Changes to a minibinder against an autoinducer 2-degrading protein

The target is an autoinducer 2-degrading protein from Hyphomicrobiales.

Target sequence: MFVQFVTINVKPGFADQFEKAFRINFEGTRKEPGNLRFDVLRSQDEPNRYTIYEVFRDEDAFQAHKQSEHYAECVRLIDPIIVLPRPKQYFDAVMIDLAGTEN

Starting binder sequence: MKIIEEYLEKLKNGEDVTEEALKLYEELKEKFGPAPYFANDDEFISAGLKIDSEGEILYQVLYFMLSEGGGDNEKIRKILERFLEKKEEQ

A model of the two together, with the target as the first chain:
């Protein structure tokens, strides 16, 4: 499994615009045969900070995700409204519950 | 490619270049506009090798480091090493 958390800090006032852009990526990613989980989470303490929890079958599936049109469109739409960097953390899958990820 | 080589040397010494890179990225962004997206390291490197302007190369390197690189110093170091090695082979 390929497991990644991404932190994205959104400029103040742009959270709704960010979520609309990420819906494109979310809906497209759910249709990828190599995607096992794609969750978009917002911090309760810092309402403009988002965490994306991603699980793919392997690194090749993740690369296919990065080559997708919905990923590229999402990046294009969020670039003007986020604060860089986009920090990434990688994990080994120890125990992952996939219940409710059926499509 | 003096700035990129300086960043690589700092990264090899364990220094964090994120704040410097972000400051320079914001300055160059006003000059060059939106940066192109690259899906993977190989596409990023290939595109960079075709650019004649050192300022534009630097801008794209900084964007890639901060976005797809995620500010991960080890990932950034490896990518910069590959880019400079390929550049010398041209």
């Amino acid at each position: 499994m390929f497991v990644q958390f991404v932190t994205i800090n959104v400029k103040p006032g742009f959270a709704d615009q960010f979520e609309k852009a990420f819906r494109i990526n979310f809906e497209g990613t759910r249709k990828e045969p190599g995607n096992l989980r794609f969750d978009v989470l917002r911090s309760q303490d810092e309402p403009n900070r988002y965490t994306i929890y991603e699980v793919f079958r392997d690194e090749d599936a993740f690369q296919a995700h990065k080559q997708s049109e919905h990923y590229a469109e999402c990046v294009r739409l969020i670039d003007p409204i986020i604060v860089l960097p986009r920090p990434k953390q990688y994990f080994d899958a120890v125990m992952i519950d996939l219940a409710g990820t059926e499509n | 490619m003096k700035i990129i080589e300086e960043y690589l040397e700092k990264l090899k010494n364990g220094e964090d270049v994120t704040e410097e890179a972000l400051k320079l990225y914001e300055e160059l962004k006003e000059k060059f506009g939106p940066a192109p997206y690259f899906a993977n390291d190989d596409e990023f490197i290939s595109a960079g090798l075709k650019i004649d302007s050192e300022g534009e190369i630097l801008y794209q390197v900084l964007y890639f480091m901060l976005s797809e690189g995620g500010g991960d110093n080890e990932k950034i170091r490896k990518i910069l090493e590959r880019f400079l090695e390929k550049k010398e082979e041209q």

All structures and shifts in binding described here are computed predictions, and none is an experimental observation.

The first step makes the binder changes A39V and K75R. A39, in a loop, hydrogen bonds through its backbone to target K66 and rests against target Q67, while K75, in helix 5, only grazes target Y90. The variant scores below the starting design, which remains the parent sequence. It has no reliable predicted placement on the target. Branched valine may crowd the loop, but the arginine could also be responsible.

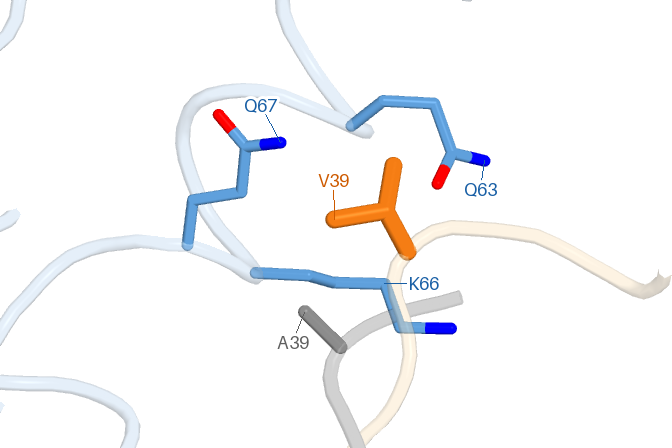
A39V beside target Q63, K66 and Q67, with the old side chain in gray, the new one in orange and target residues in blue. These views use one predicted model apiece and draw its polar contacts as dashes; only those that persist from model to model count as bonds in the text.

The second step combines L22W, Y63A and E68K. Binder L22, in helix 2, and Y63, in helix 4, lie against target L84, and Y63 also packs against and hydrogen bonds to target D79. E68, in helix 4, forms salt bridges with target K66, R86 and K88, and hydrogen bonds to target Y71 and, through backbone, to K88. Together the changes are predicted to weaken binding greatly, and no dependable complex emerges. A lysine facing a positive cluster is a likely cause, though the other changes may contribute.

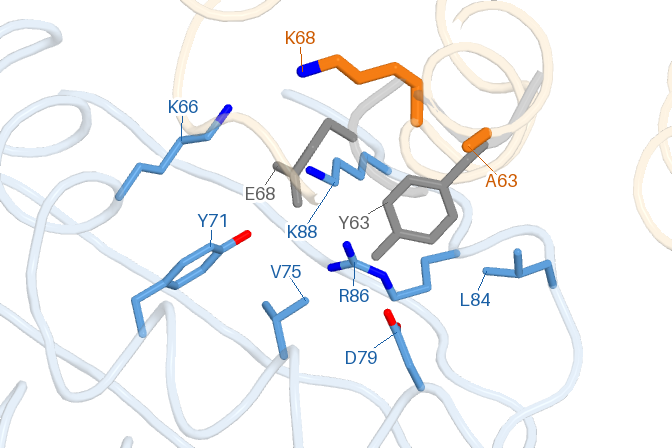
E68K and Y63A, overlaid on the parent's pose, with target K66, Y71, D79, L84, R86 and K88.

A39D, Y63R and E68P come next, altering the binder's contacts with target K66, D79 and the positive cluster. The variant underperforms badly in silico, and its position is uncertain. Arginine could in principle pair with D79, but proline at 68 has neither a charge nor a backbone NH, and it may distort the helix.

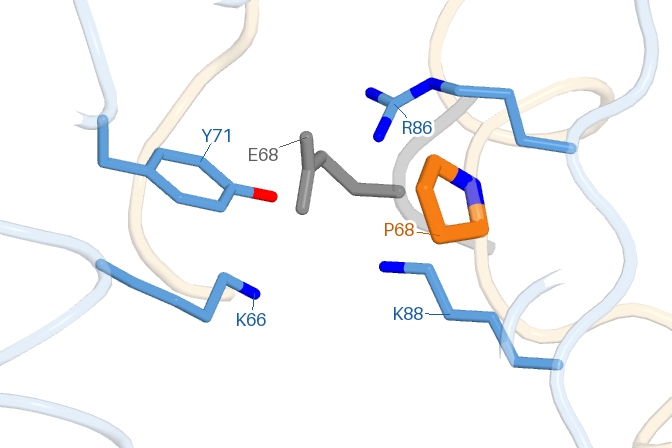
E68P, overlaid on the parent's pose, with target K66, Y71, R86 and K88.

The fourth step introduces Y63F, L66V and E68D, all in helix 4. Binder L66 packs against target L84 and P85 and shares a backbone hydrogen bond with R86, while Y63 and E68 hold the polar contacts already described. This design scores far below the parent sequence, with no trustworthy pose. Each change is conservative, yet phenylalanine lacks the hydroxyl offered to target D79, and valine and aspartate have shorter reach. These small losses may add up.

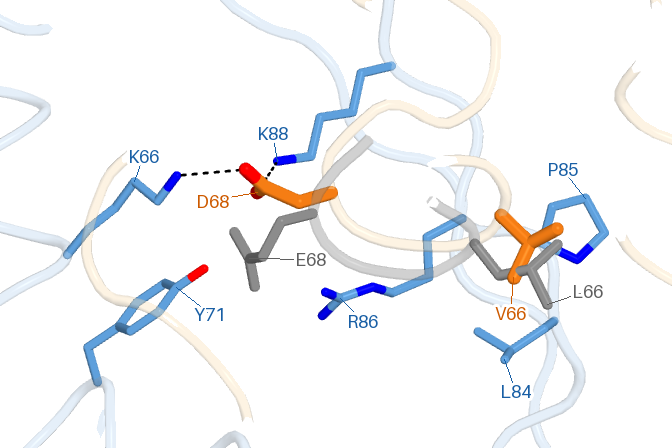
E68D and L66V with target K66, Y71, L84, P85, R86 and K88.

In the fifth step the binder receives S67T, E68N and K75M. S67, next to the salt-bridging E68 in helix 4, brushes target L84, R86 and K88, and K75 brushes target Y90. The prediction is for much weaker binding, with the new contacts unresolved. Asparagine can hydrogen bond but cannot form salt bridges, so the lost charge is a plausible explanation.

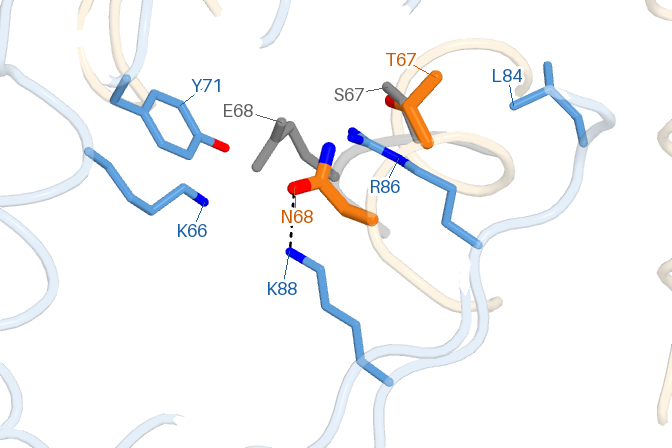
E68N and S67T with target K66, Y71, L84, R86 and K88.

K29F and S67N follow. Binder K29, in helix 2, makes only marginal contact with target D79, as S67 does with the target's L84, R86 and K88. The pair underperforms the parent sequence in silico and yields no reliable complex. Such light contacts do not explain the result.

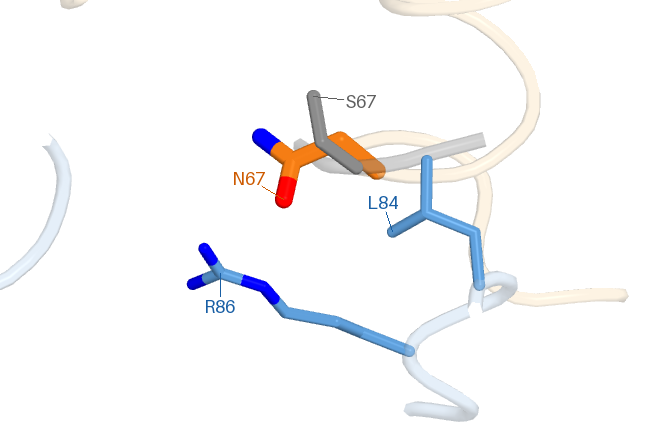
S67N with target L84 and R86.

The seventh step applies L66D, S67Q and G71V. Binder L66 covers target L84 and P85, S67 lies lightly alongside, and the loop residue G71 skims P85. The variant scores well below the parent sequence, and its docking is uncertain. Aspartate puts a charge against a nonpolar patch, which is probably costly, and valine may restrict a loop that glycine leaves flexible.

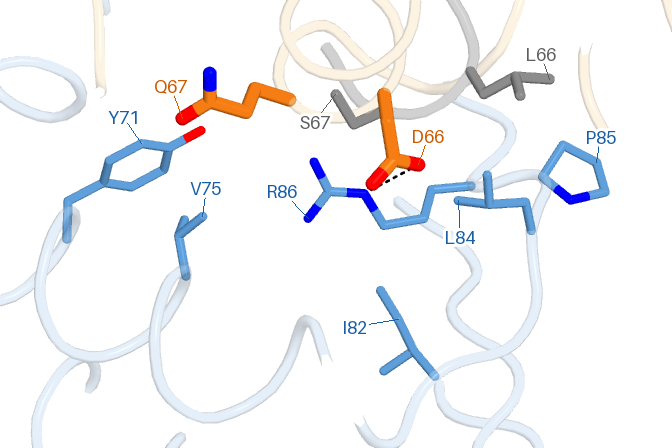
L66D and S67Q with target Y71, V75, I82, L84, P85 and R86.

The eighth step pairs V61A with Y63K in helix 4. Binder V61 has no persistent target contact, whereas Y63 hydrogen bonds to target D79 and packs against it and L84. The variant outperforms the starting design in silico and becomes the parent sequence. K63 forms a salt bridge with D79 and still lies against L84, while A61 stays off the interface. Lysine seems suited to this boundary, offering a charged tip to the acid and a hydrocarbon stem to the leucine, although its effect cannot be separated from that of V61A.

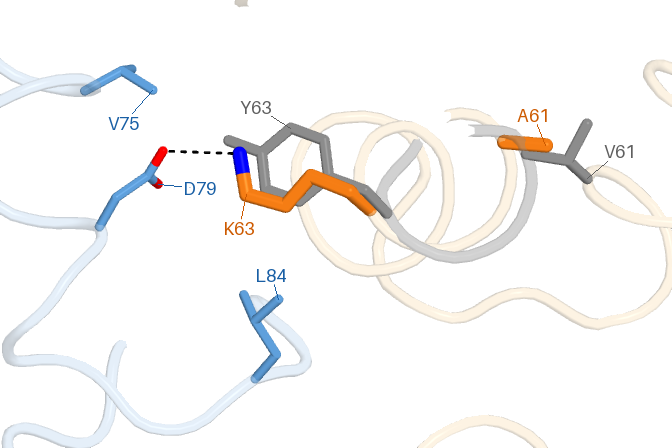
Y63K and V61A with target V75, D79 and L84.

L22F and G71Q are then made on this new background, where binder L22 packs against target L84 and P85 and G71 skims P85. They are predicted to weaken binding sharply, and the complex is poorly defined. Both add bulk near P85, where room may be limited.

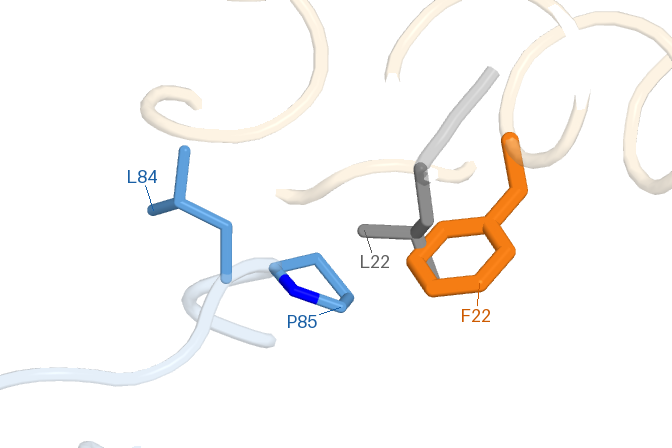
L22F with target L84 and P85.

The tenth step brings together A39V, L66I and E68K. Binder A39 now both packs against and hydrogen bonds to target K66, L66 covers target L84 and P85, and E68 adds packing against target Y71 to its polar contacts. The design falls far below the parent sequence in score, with no credible placement. Charge repulsion at 68 is again a likely factor, perhaps compounded by branching close to the backbone at 39 and 66.

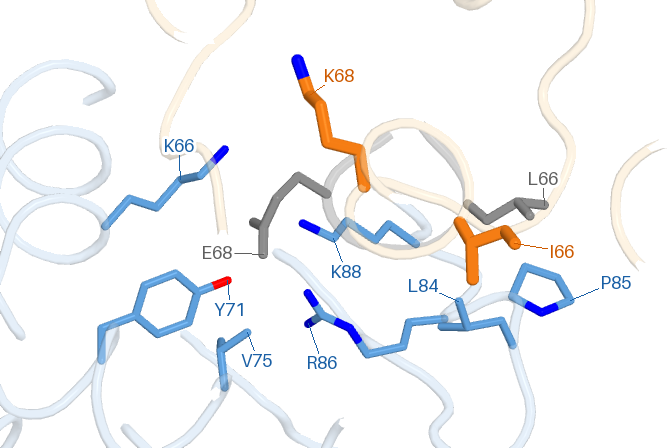
E68K and L66I, overlaid on the parent's pose, with target K66, Y71, L84, P85, R86 and K88.

Next are L22E, A39D and E68D, at the binder's contacts with target L84 and P85, with K66, and with the whole positive cluster. In silico the variant underperforms by a wide margin, and its contacts cannot be assigned. Extra negative charge does not appear to be enough. The acid at 22 would face nonpolar residues, and the shortened one at 68 may not reach all its partners.

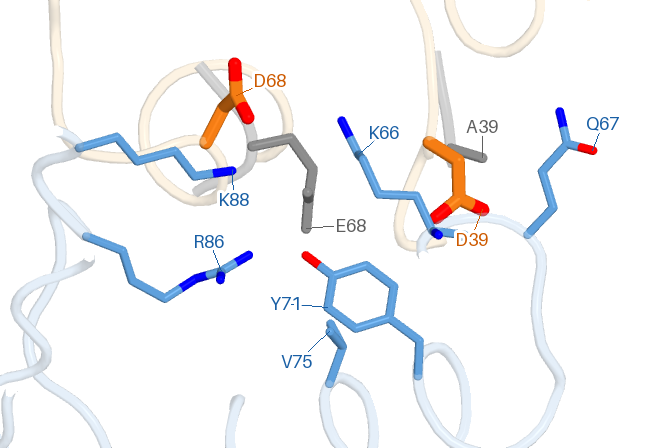
A39D and E68D, overlaid on the parent's pose, with target K66, Q67, Y71, R86 and K88.

The twelfth step makes L22D, Y37N and L66Y. Both binder leucines rest on target L84 and P85, while the loop residue Y37 packs against target Y71 and hydrogen bonds to the backbone of target K66. Predicted binding weakens greatly, and no firm pose is found. Asparagine probably cannot cover the span of a tyrosine, and the nonpolar patch would face both a charge and a bulky ring.

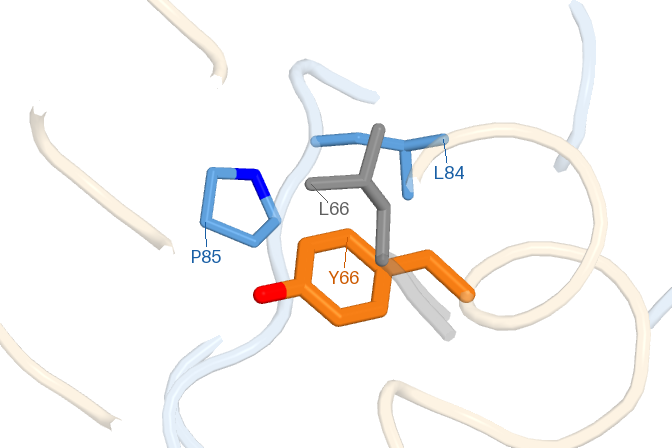
L66Y with target L84 and P85.

L22I, Y25A and E68T make up the thirteenth step. Binder Y25, in helix 2, joins L22 against target L84, and E68 engages the positive cluster. The variant scores far below the parent sequence and lacks a reliable pose. Alanine would cover less of L84 and threonine cannot supply salt bridges, so two parts of the interface probably suffer together.

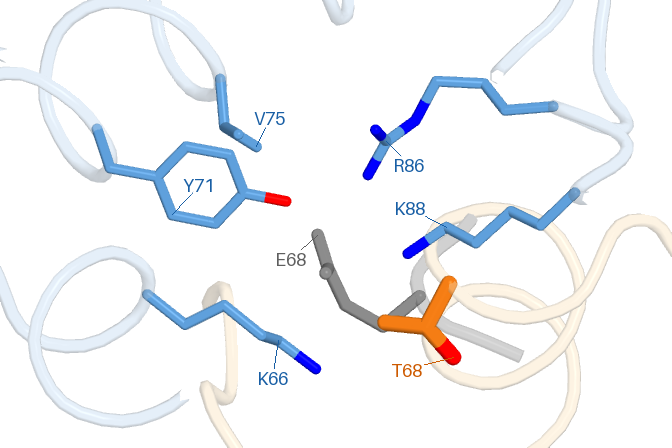
E68T, overlaid on the parent's pose, with target K66, Y71, V75, R86 and K88.

The fourteenth step changes neighbors with S67Q and E68Y. Binder S67 touches target R86 and K88 lightly, while E68 pairs with both and with K66. The result is a large predicted weakening of binding, with the placement in doubt. A neutral ring is presumably a poor substitute for a carboxylate here, though the larger residue at 67 may also interfere.

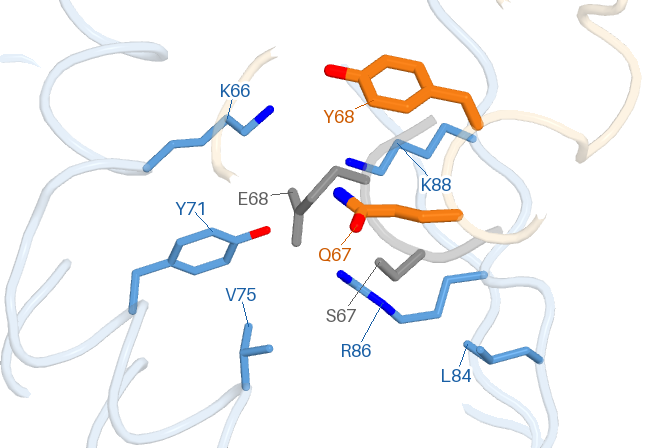
E68Y and S67Q, overlaid on the parent's pose, with target K66, Y71, L84, R86 and K88.

L22Q and A39S follow, replacing the binder leucine against target L84 and P85 and the alanine against target K66. This pair underperforms in silico. Q22 hydrogen bonds to the backbone of L84 and packs against P85, and S39 keeps the backbone bond to K66, but the packing of 22 on L84 and of 39 on K66 is gone. Binder Y37 trades its bond to the K66 backbone for one to target Y71, and binder E68 stops packing against Y71. The new hydrogen bonds apparently fail to repay these losses.

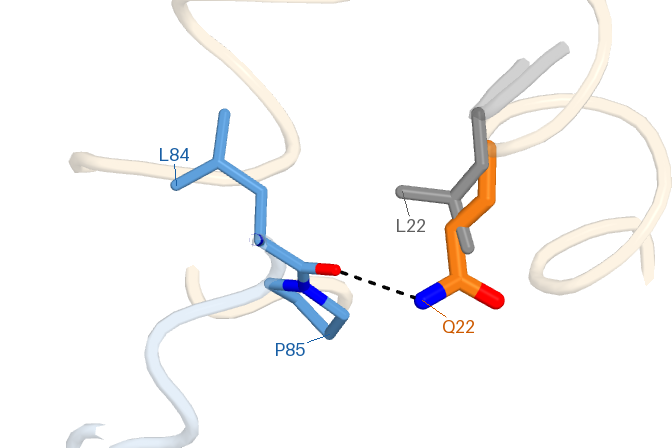
L22Q with target L84 and P85.

The sixteenth step shortens binder side chains with L22V, L66V and E68D. The leucines contact target L84 and P85, and the glutamate contacts target K66, Y71, R86 and K88. The design scores much lower than the parent sequence, and its pose is unresolved. L66V and E68D also appear together in the fourth step, which suggests that length or shape matters at one or both positions.

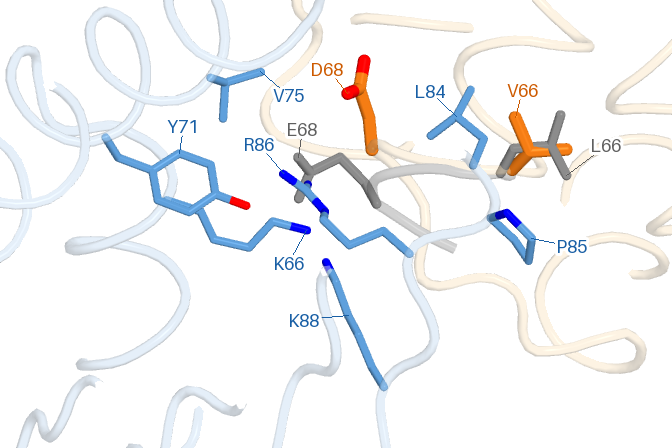
E68D and L66V with target K66, Y71, L84, P85, R86 and K88.

The seventeenth step introduces Y25F, F64Y and G69L. Binder Y25 lies against target L84, while F64 and G69, in helix 4, have no lasting target contact. The changes are predicted to strengthen binding, and the variant becomes the parent sequence. F25 keeps the contact with L84, so the hydroxyl seems dispensable, and Y64 and L69 remain off the interface. The contacts do not explain the gain, although replacing glycine may steady the helix that carries E68.

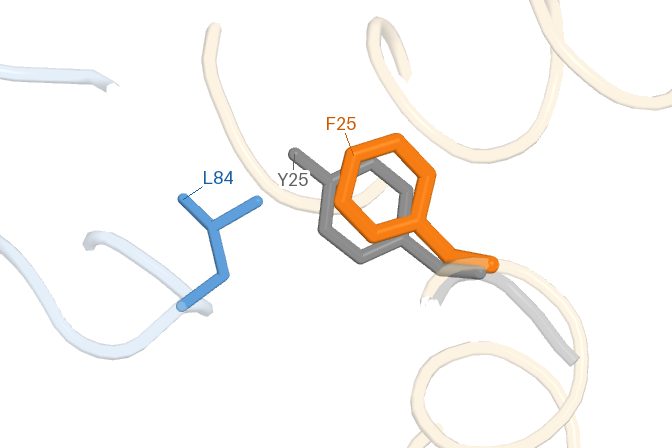
Y25F with target L84.

The eighteenth step combines L22V, D42E and I79L. Binder L22 now packs against target L84 alone, and neither D42, in helix 3, nor I79, in helix 5, touches the target consistently. The variant scores above the parent sequence and takes its place. V22 only grazes L84 and P85, and E42 and L79 make no steady contact, so the interface offers no clear reason. Glutamate and leucine generally suit helices better than the residues they replace, which may help. The tolerance of valine here suggests that the sixteenth step's loss lies mainly with its other changes.

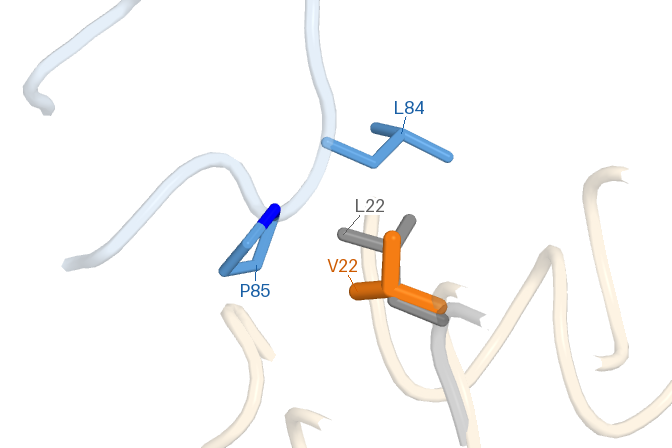
L22V with target L84 and P85.

The nineteenth step makes Y37Q and E68F. Binder Y37 packs against target Y71, A72 and V75 and bonds to the K66 backbone, while E68 holds the positive cluster and Y71. The variant underperforms heavily in silico, without a dependable pose, and the parent sequence is retained. Losing both the ring at 37 and the charge at 68 probably undermines this side of the interface.

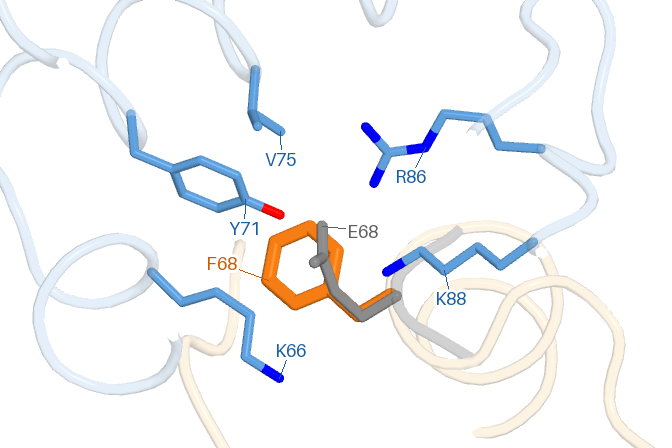
E68F with target K66, Y71, V75, R86 and K88.

The best design is that of the eighteenth step, carrying L22V, Y25F, D42E, V61A, Y63K, F64Y, G69L and I79L. It scores far above the starting design, and its interface is predicted with confidence.

Final binder sequence: MKIIEEYLEKLKNGEDVTEEAVKLFEELKEKFGPAPYFANDEEFISAGLKIDSEGEILYQALKYMLSELGGDNEKIRKLLERFLEKKEEQ

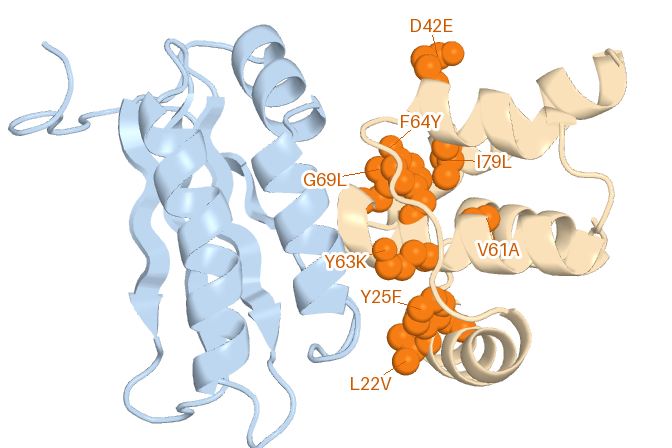
The final complex, with the target in pale blue, the binder in pale orange and side chains that differ from the start as orange spheres.

The predictions favor a binder that meets the target's charges precisely and covers the nonpolar surface beside them. Glutamate at binder position 68 answers target K66, R86 and K88 and also engages Y71. Every variant replacing it scores far lower, even with aspartate, although it is never changed alone. At binder position 63, the favored designs have lysine, which pairs with target D79 while packing against L84.

Target L84 and P85 appear to want nonpolar partners: leucine at binder position 66, whose backbone also bonds to target R86, an aromatic ring at 25, and leucine or valine at 22, with binder T18 resting on P85. Across the site, the predictions favor keeping binder Y37 against target Y71, A72 and V75, and a small alanine at 39 against target K66 and Q67. At the margins, binder K75 packs against target Y90, and binder K29 sits near the like charge of target K11, a possible liability.

With the caution that all changes come in groups, the predictions argue against shortening, neutralizing or reversing the charge at binder position 68, placing acids or large rings at 22 and 66, and enlarging 39, 67 or 71. Positions away from the interface also deserve attention, since every step that improves the score includes at least one.